The target is a short-chain dehydrogenase from Pseudomonas, and the sequence used here may cover only one domain of it.

Target sequence: MSSHISMTHNEHSIPVLLVSSEAPLDVLHSSAASRFLAVTQMMESLASLDISSAKGADVQQLAHAAAMLLRDGCDVMDVLGRQIRLRV

The binder is a 119-residue nanobody, starting from this sequence: EVQLVESGGGLVQAGGSLRLSCAASGFTFSEFLMYWYRQAPGKQRVVVASITRSGSALYSNSVKGRFTISRDNAKNTVYLQMNSLKPEDTAVYYCARFSAGGDYAGLHWGQGTQVTVSS

Predicted complex (target, then binder):
């Protein structure tokens, strides 16, 4: 049984970004929750700013950052869910 | 370690001006979006301005035309020039860095600097 699970977005054939499947459940939860909070903060900020003069490249960069955070958060949540079922 | 230290706050009369500074250390300053937020007593912390790596700025409607965000990458400093201040601008002002990276994802805050605008 692997003690580490590969994240969805690895840029190389060798996995660099991993999630520890044996981390305490509260650590897994807080790691995922912090990523969702970060995207929430970003989206709430964009909603409060006047973006009429924003450059398209800047918007695309923010969308990419949000996608990375959400993907990582979802990957950690998947590990957390698996481990909750195993540790009951 | 990421550190953001705000300064330049104080008491000012309505119609006056202040310039806030935020000294950054512990990261490659020029590679990050920087923000100014403020938190009025009893209210949530809200964004007032953002500045991209290249210096493009966005503002909330409440401060647009009165506030100017800028950065000096040589000094690792972001600024907020606040003109035509109103009592509703009274708040603690926070400098923030946003990161999508694996270390400290999300916003990292400074300790804040108090701005008080008297009528």

The site combines a helical surface, including target A38, M42 and L69, with a loop running from L49 to K55. At the start, the nanobody's third binding loop, CDR3, lies on the helices, while CDR2 and nearby framework residues gather around the target loop. Numbering is sequential along each chain and follows no antibody scheme.

All structures and binding outcomes here come from computation, and none has been measured. Each round changes the best nanobody so far, called the incumbent, and is judged against it.

## Round 1: G102R

Q: G102, in the nanobody's CDR3, only grazes target R35. How would G102R change the interaction?

A: It is predicted to strengthen it, and this variant becomes the incumbent. The arginine forms a salt bridge with target D72, rests on L17 and hydrogen-bonds to the H9 backbone, while its own backbone bonds to R35. Its length and positive charge probably recruit partners beyond glycine's reach.

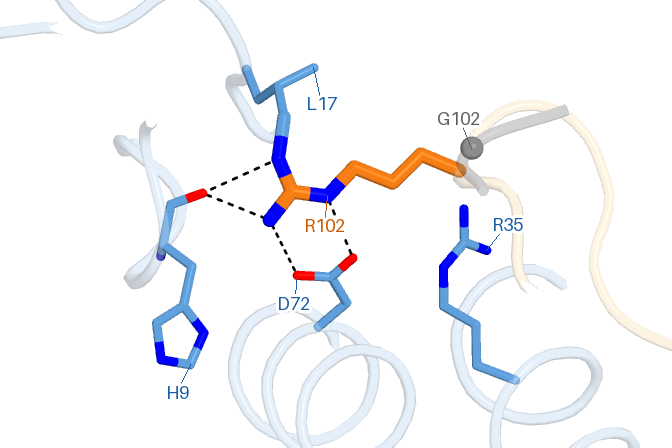
G102R beside target H9, L17, R35 and D72, with the old side chain gray, the new one orange and target residues blue. Each close-up shows one of several predicted models, with close polar atoms joined by dashes; the discussion ignores those that don't recur across predictions.

## Round 2: S54R, S56E, Y59H, A100V

Q: Binder S54 skims target K55, binder S56 hydrogen-bonds to that lysine, binder Y59 pairs backbones with target D50, and binder A100 rests on target L69. Is a variant with S54R, S56E, Y59H and A100V better, worse or the same?

A: Far worse, by prediction. The new glutamate forms a salt bridge with target K55, the histidine keeps the backbone pairing, the arginine brushes target D58, and the valine meets target A65 instead of L69. These contacts don't explain so large a drop.

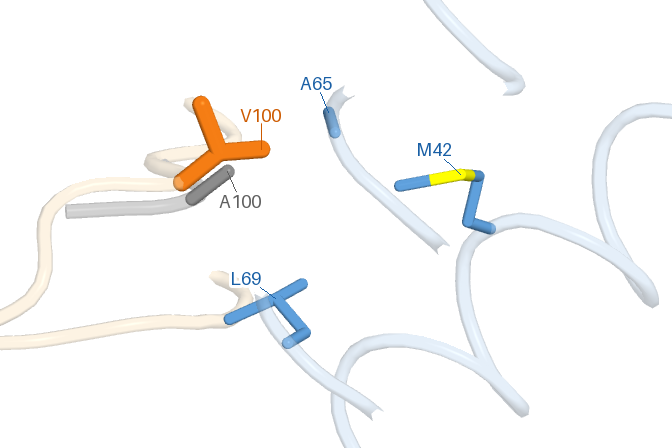
A100V with target M42, A65 and L69.

## Round 3: A100S, A105G

Q: Binder A100 sits against target L69, and binder A105 lightly touches target S34, R35, A38 and L69. Claim: A100S with A105G makes a better binder. Agree or disagree?

A: Disagree; it is predicted to bind worse. The serine only grazes target A65 and the glycine has no stable partner, although binder R102 and Y104 find some new packing. Making this stretch less hydrophobic may suit the surface around target L69 poorly.

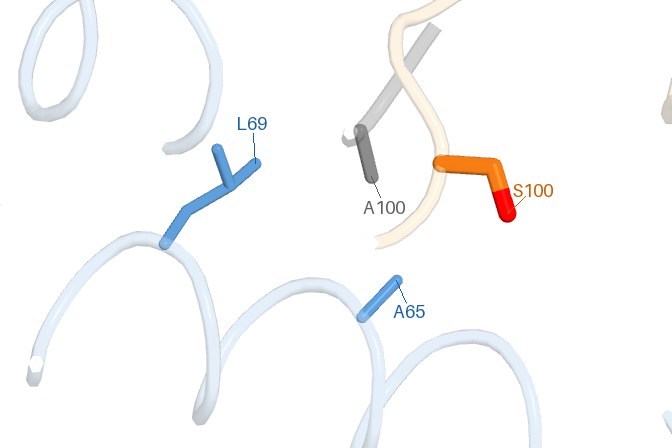
A100S next to target A65 and L69.

## Round 4: S50F, R102Y

Q: Binder S50 just reaches target L49, while binder R102 engages target H9, L17, R35 and D72. How would S50F with R102Y change the interaction?

A: It is expected to weaken it greatly. The phenylalanine lies against target L49 and L62. The tyrosine meets target M7 and L17 and keeps the backbone bond to R35, but the H9 bond and D72 salt bridge go. Lost charge pairing and added bulk could both contribute.

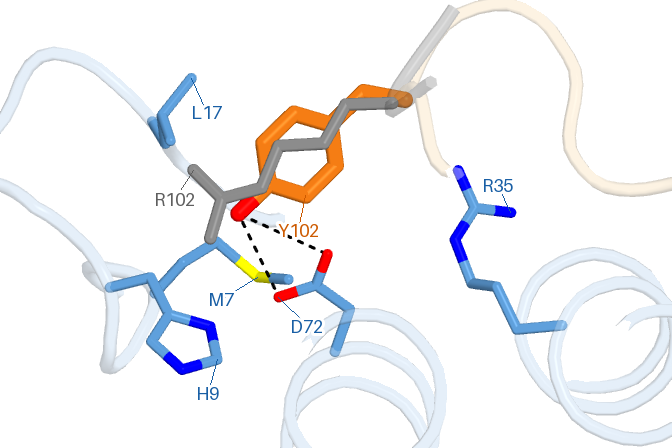
R102Y among target M7, H9, L17, R35 and D72.

## Round 5: L58N

Q: In CDR2, binder L58 nestles against L49, I51 and A54 of the target loop. Is L58N better than the incumbent, worse or the same?

A: Worse, as computed. Asparagine still meets target L49 and I51 but loses A54. A polar amide is probably a poor substitute for leucine on this greasy patch.

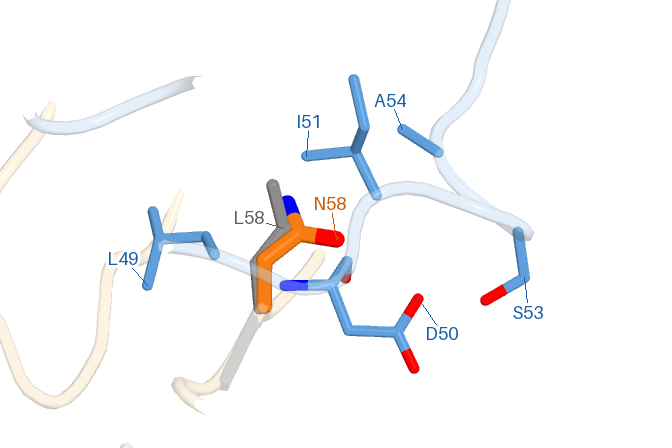
L58N beside target L49, D50, I51, S53 and A54.

## Round 6: R102F, A105I

Q: Binder R102 has its salt bridge to target D72, and binder A105 sits loosely near target R35 and L69. Claim: R102F with A105I improves binding. Agree or disagree?

A: Disagree; modelled binding is worse. The isoleucine settles against target R35 and L69, but the phenylalanine keeps only target L17, and binder L107 loses its backbone bond to target Q41. The lost polar interactions may outweigh the extra packing.

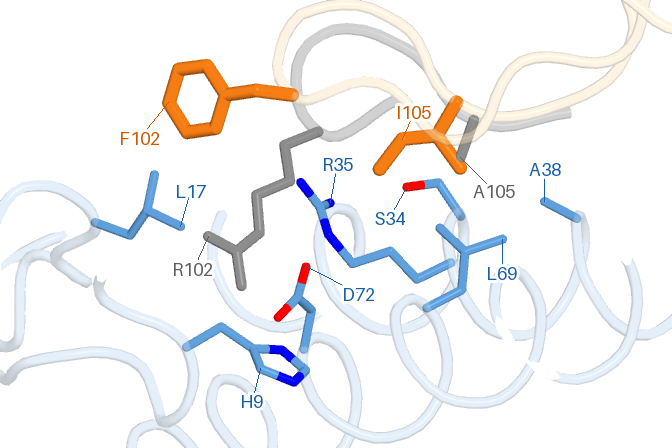
R102F and A105I with target residues including L17, R35, L69 and D72.

## Round 7: G106Y

Q: G106, in CDR3, makes only glancing contact with target A38 and Q41. How would G106Y change the interaction?

A: It is predicted to weaken it severely. The nanobody can no longer be placed reliably, so there are no new contacts to interpret. There may be no room for a ring, or the loop may need a backbone shape that glycine allows.

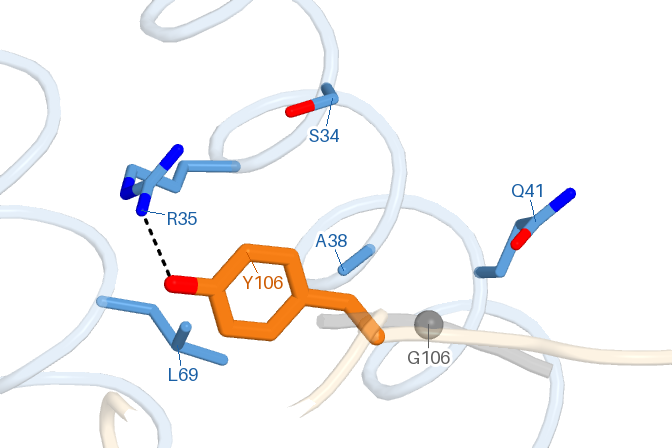
G106Y with target S34, R35, A38, Q41 and L69.

## Round 8: F98Y, R102N

Q: Binder F98 lies on target A38 and M42, and binder R102 reaches target D72 and its neighbors. Is F98Y with R102N better, worse or the same?

A: Far worse in the prediction, with no trustworthy bound structure. A hydroxyl could be costly on the hydrophobic patch, and asparagine lacks arginine's reach and charge, but the two effects can't be separated.

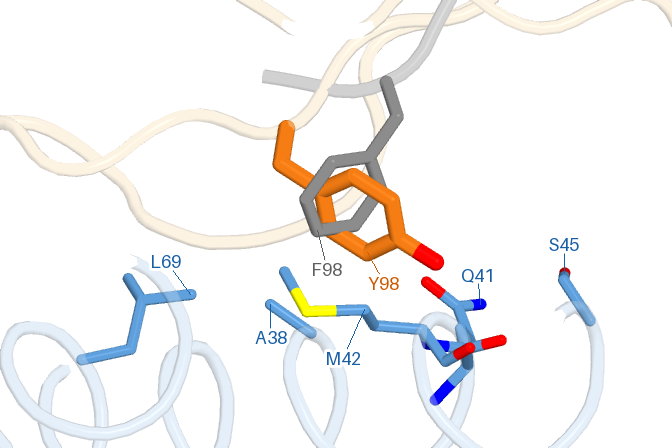
F98Y with target A38, Q41, M42, S45 and L69.

## Round 9: R102Y

Q: Binder R102 still contacts target H9, L17, R35 and D72. Claim: R102Y alone beats the incumbent. Agree or disagree?

A: Disagree; it is expected to bind worse. Tyrosine keeps target L17 and R35 and hydrogen-bonds to D72, which apparently doesn't replace the salt bridge and H9 bond. The drop is smaller than in round 4, suggesting that S50F adds a cost there.

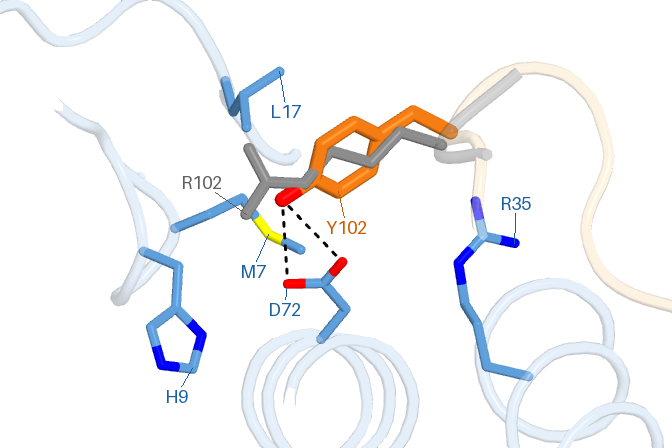
R102Y near target M7, H9, L17, R35 and D72.

## Round 10: L33F, A105K

Q: L33, in CDR1, hardly reaches target L62, and binder A105 skims target S34, R35, A38 and L69. How would L33F with A105K change the interaction?

A: By prediction it likely wouldn't, so the incumbent stays. The phenylalanine covers target D58 and L62, while the lysine finds no lasting partner. Hydrogen bonds appear to target D58 and Q61, and one to K55 disappears. Gains and losses may cancel.

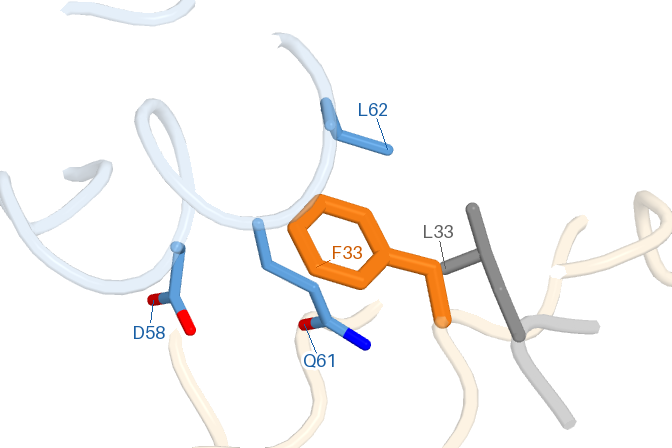
L33F facing target D58, Q61 and L62.

## Round 11: L33F, R53S, R102G, Y104D

Q: Binder L33 and R53 graze target L62 and Q61 respectively, binder R102 pairs with target D72, and binder Y104 has no consistent contact. Is the combination of L33F, R53S, R102G and Y104D better, worse or the same?

A: Better, as modelled, and all four changes carry forward. The nanobody shifts, laying the phenylalanine across target D58, Q61 and L62. The new serine and the backbone of binder E31 hydrogen-bond to target Q61, while binder T52 and S54 bond to target D58. The glycine keeps only a backbone bond to target R35, and the aspartate has no steady partner. A closer fit of CDR1 and CDR2 plausibly drives the gain, though no single change can claim it.

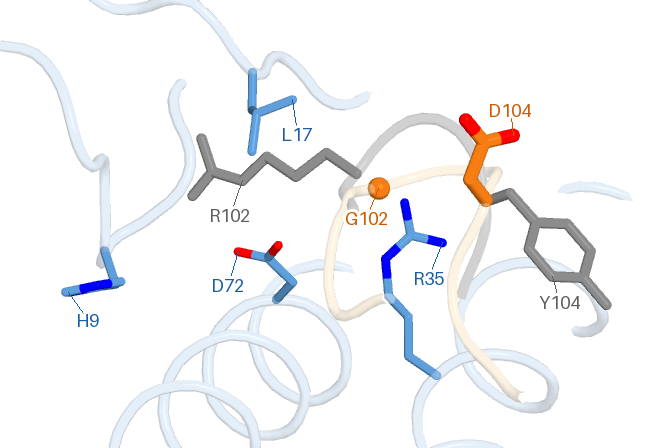
R102G and Y104D with target H9, L17, R35 and D72.

## Round 12: G102R

Q: Binder G102 now holds target R35 through its backbone. Claim: repeating G102R improves on the new incumbent. Agree or disagree?

A: Disagree; predicted binding is about equal, and glycine stays. Arginine regains target L17 and the D72 salt bridge, but binder D103 loses its salt bridge to target R35. That trade may be why a change that helps in round 1 adds nothing here.

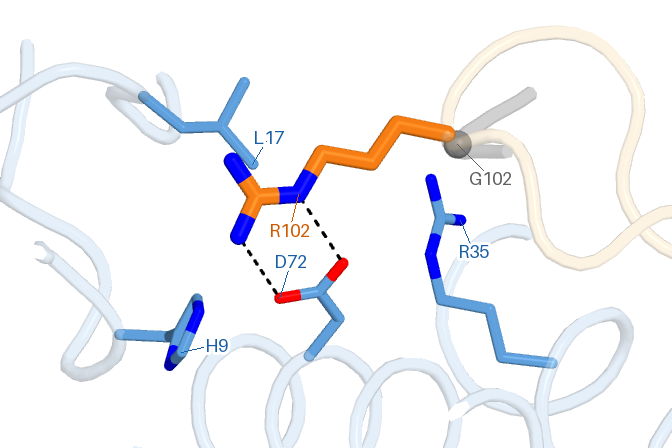
G102R alongside target H9, L17, R35 and D72.

## Round 13: E31D, S53R, A57T, A100S

Q: Binder E31 and S53 both hydrogen-bond to target Q61. Binder A57 bonds through its backbone to the target's own S53, and binder A100 touches target A65 and L69. How would E31D, S53R, A57T and A100S together change the interaction?

A: They are predicted to weaken it. Binder positions 57 and 100 keep their contacts, but the aspartate and arginine touch target Q61 without bonding to it. Binder S54 and S56 also lose hydrogen bonds, so a frayed polar network is a likely cause.

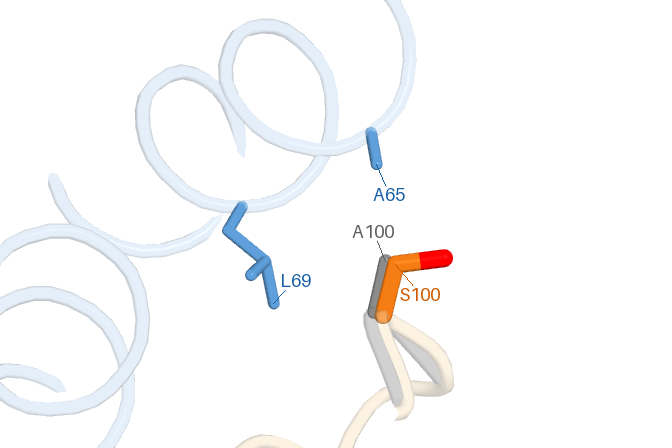
A100S beside target A65 and L69.

## Round 14: F33V

Q: Binder F33 spans target D58, Q61 and L62. Is F33V better, worse or the same?

A: Worse, by prediction. Valine loses steady contact with the target, and hydrogen bonds from binder E31, T52 and S53 vanish too. This lone change suggests that the ring both supplies packing and positions its neighbors.

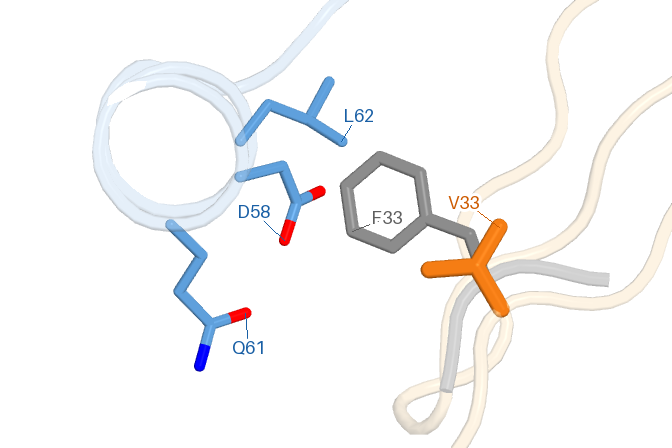
F33V opposite target D58, Q61 and L62.

## Round 15: F33H, F98L

Q: Binder F33 covers target D58, Q61 and L62, and binder F98 covers target A38, M42 and L69. Claim: F33H with F98L makes a better binder. Agree or disagree?

A: Disagree; computed binding is far worse. The nanobody moves, leaving the histidine with only target L62 and the leucine with only target M42. The same hydrogen bonds break as in round 14. Shrinking both side chains probably loosens two anchors at once.

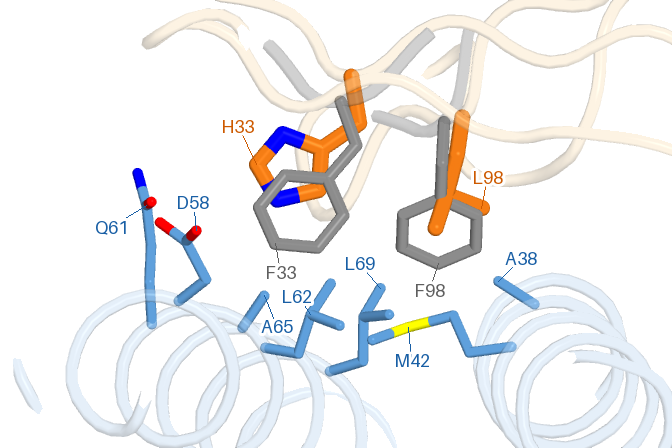
F98L and F33H with target residues including A38, M42, D58, Q61, L62 and L69.

## Round 16: A105V, L107F

Q: Binder A105 brushes target A38 and L69, while binder L107 leans on target Q41 and bonds to it through the backbone. How would A105V with L107F change the interaction?

A: The pair is predicted to strengthen it, and both changes join the incumbent. The valine fits against target R35, A38 and L69, and the phenylalanine against target Q41 and M42. Fuller hydrophobic packing seems to outweigh losing that backbone bond and the salt bridge from binder D103 to target R35.

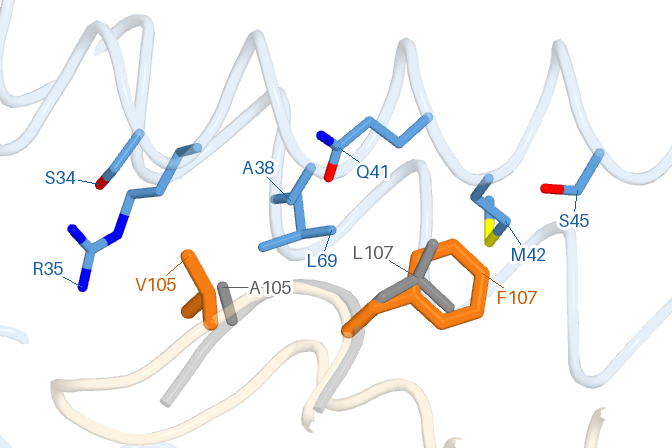
A105V and L107F with target residues including R35, A38, Q41, M42 and L69.

## Round 17: T52R, S56Y, Y59V, V105H

Q: Binder T52 and S56 hydrogen-bond to target D58, binder Y59 pairs backbones with target D50, and binder V105 rests on target R35, A38 and L69. Is a variant with T52R, S56Y, Y59V and V105H better, worse or the same?

A: Far worse, as modelled. The arginine forms a salt bridge with target D58, the tyrosine bonds to the target loop, the valine keeps the backbone pairing, and the histidine trades target A38 for S34. However, binder F33 loses target D58, and binder E31 and S53 lose their bonds to target Q61. The larger side chains may disrupt the existing fit.

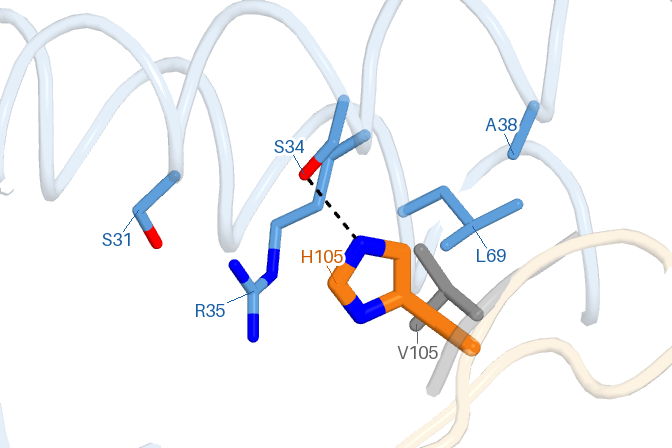
V105H among target S31, S34, R35, A38 and L69.

## Round 18: F33L, V105F

Q: Binder F33 lies across target D58, Q61 and L62, and binder V105 against target R35, A38 and L69. Claim: F33L with V105F beats the incumbent. Agree or disagree?

A: Disagree; it is predicted to bind worse. The new phenylalanine adds target S34, but the leucine holds only target L62, and binder E31, T52 and S53 again lose hydrogen bonds. The resemblance to round 14 points toward position 33, though V105F may contribute.

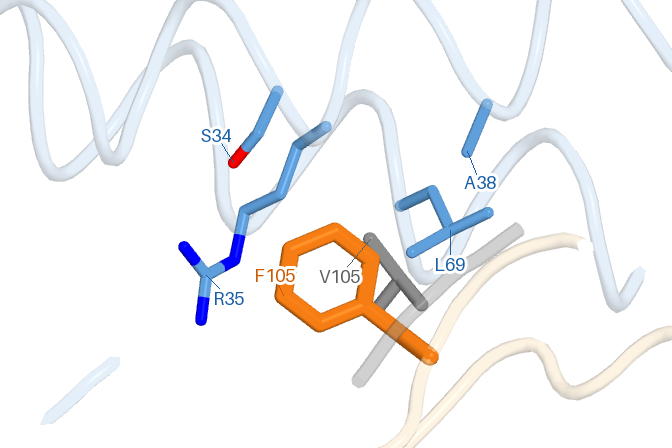
V105F against target S34, R35, A38 and L69.

## What the target wants

The best design overall is the one from round 16, predicted to bind far better than the start. It differs from the start by L33F, R53S, Y104D, A105V and L107F.

Final sequence: EVQLVESGGGLVQAGGSLRLSCAASGFTFSEFFMYWYRQAPGKQRVVVASITSSGSALYSNSVKGRFTISRDNAKNTVYLQMNSLKPEDTAVYYCARFSAGGDDVGFHWGQGTQVTVSS

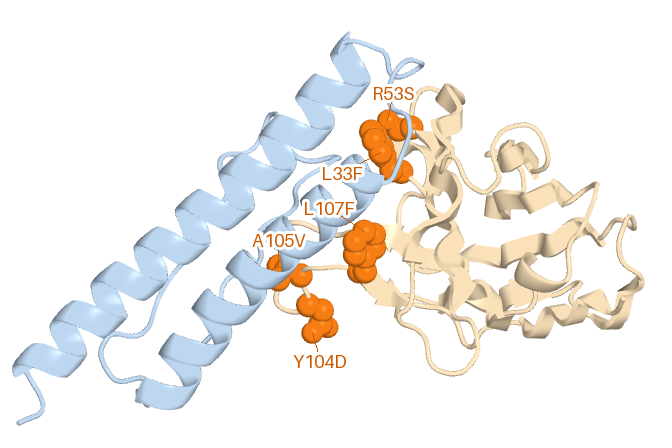
The whole final complex, with the target pale blue, the nanobody pale orange and side chains that differ from the start as orange spheres.

The predictions favor hydrophobic anchors supported by small polar side chains. Phenylalanine at binder position 33 covers target D58, Q61 and L62, with binder T52, S53, S54, S56 and the E31 backbone supplying hydrogen bonds around it. In CDR3, the nonpolar F98, A100, V105 and F107 cover the surface around target A38, M42 and L69.

The target loop is best served by a hydrophobic residue at binder position 58, while binder Y59 and K64 hold target D50 by a backbone bond and a salt bridge. Framework Y37 and V47 meet target S45, though neither is varied. Arginine at binder position 102 helps in the early setting but is dispensable after the nanobody shifts.

The predictions disfavor asparagine at binder position 58, valine at 33 and, most strongly of these, tyrosine in place of G106. Replacing binder F98 or A100, or crowding CDR2 with large side chains, also fares badly, although that evidence comes only from combined changes.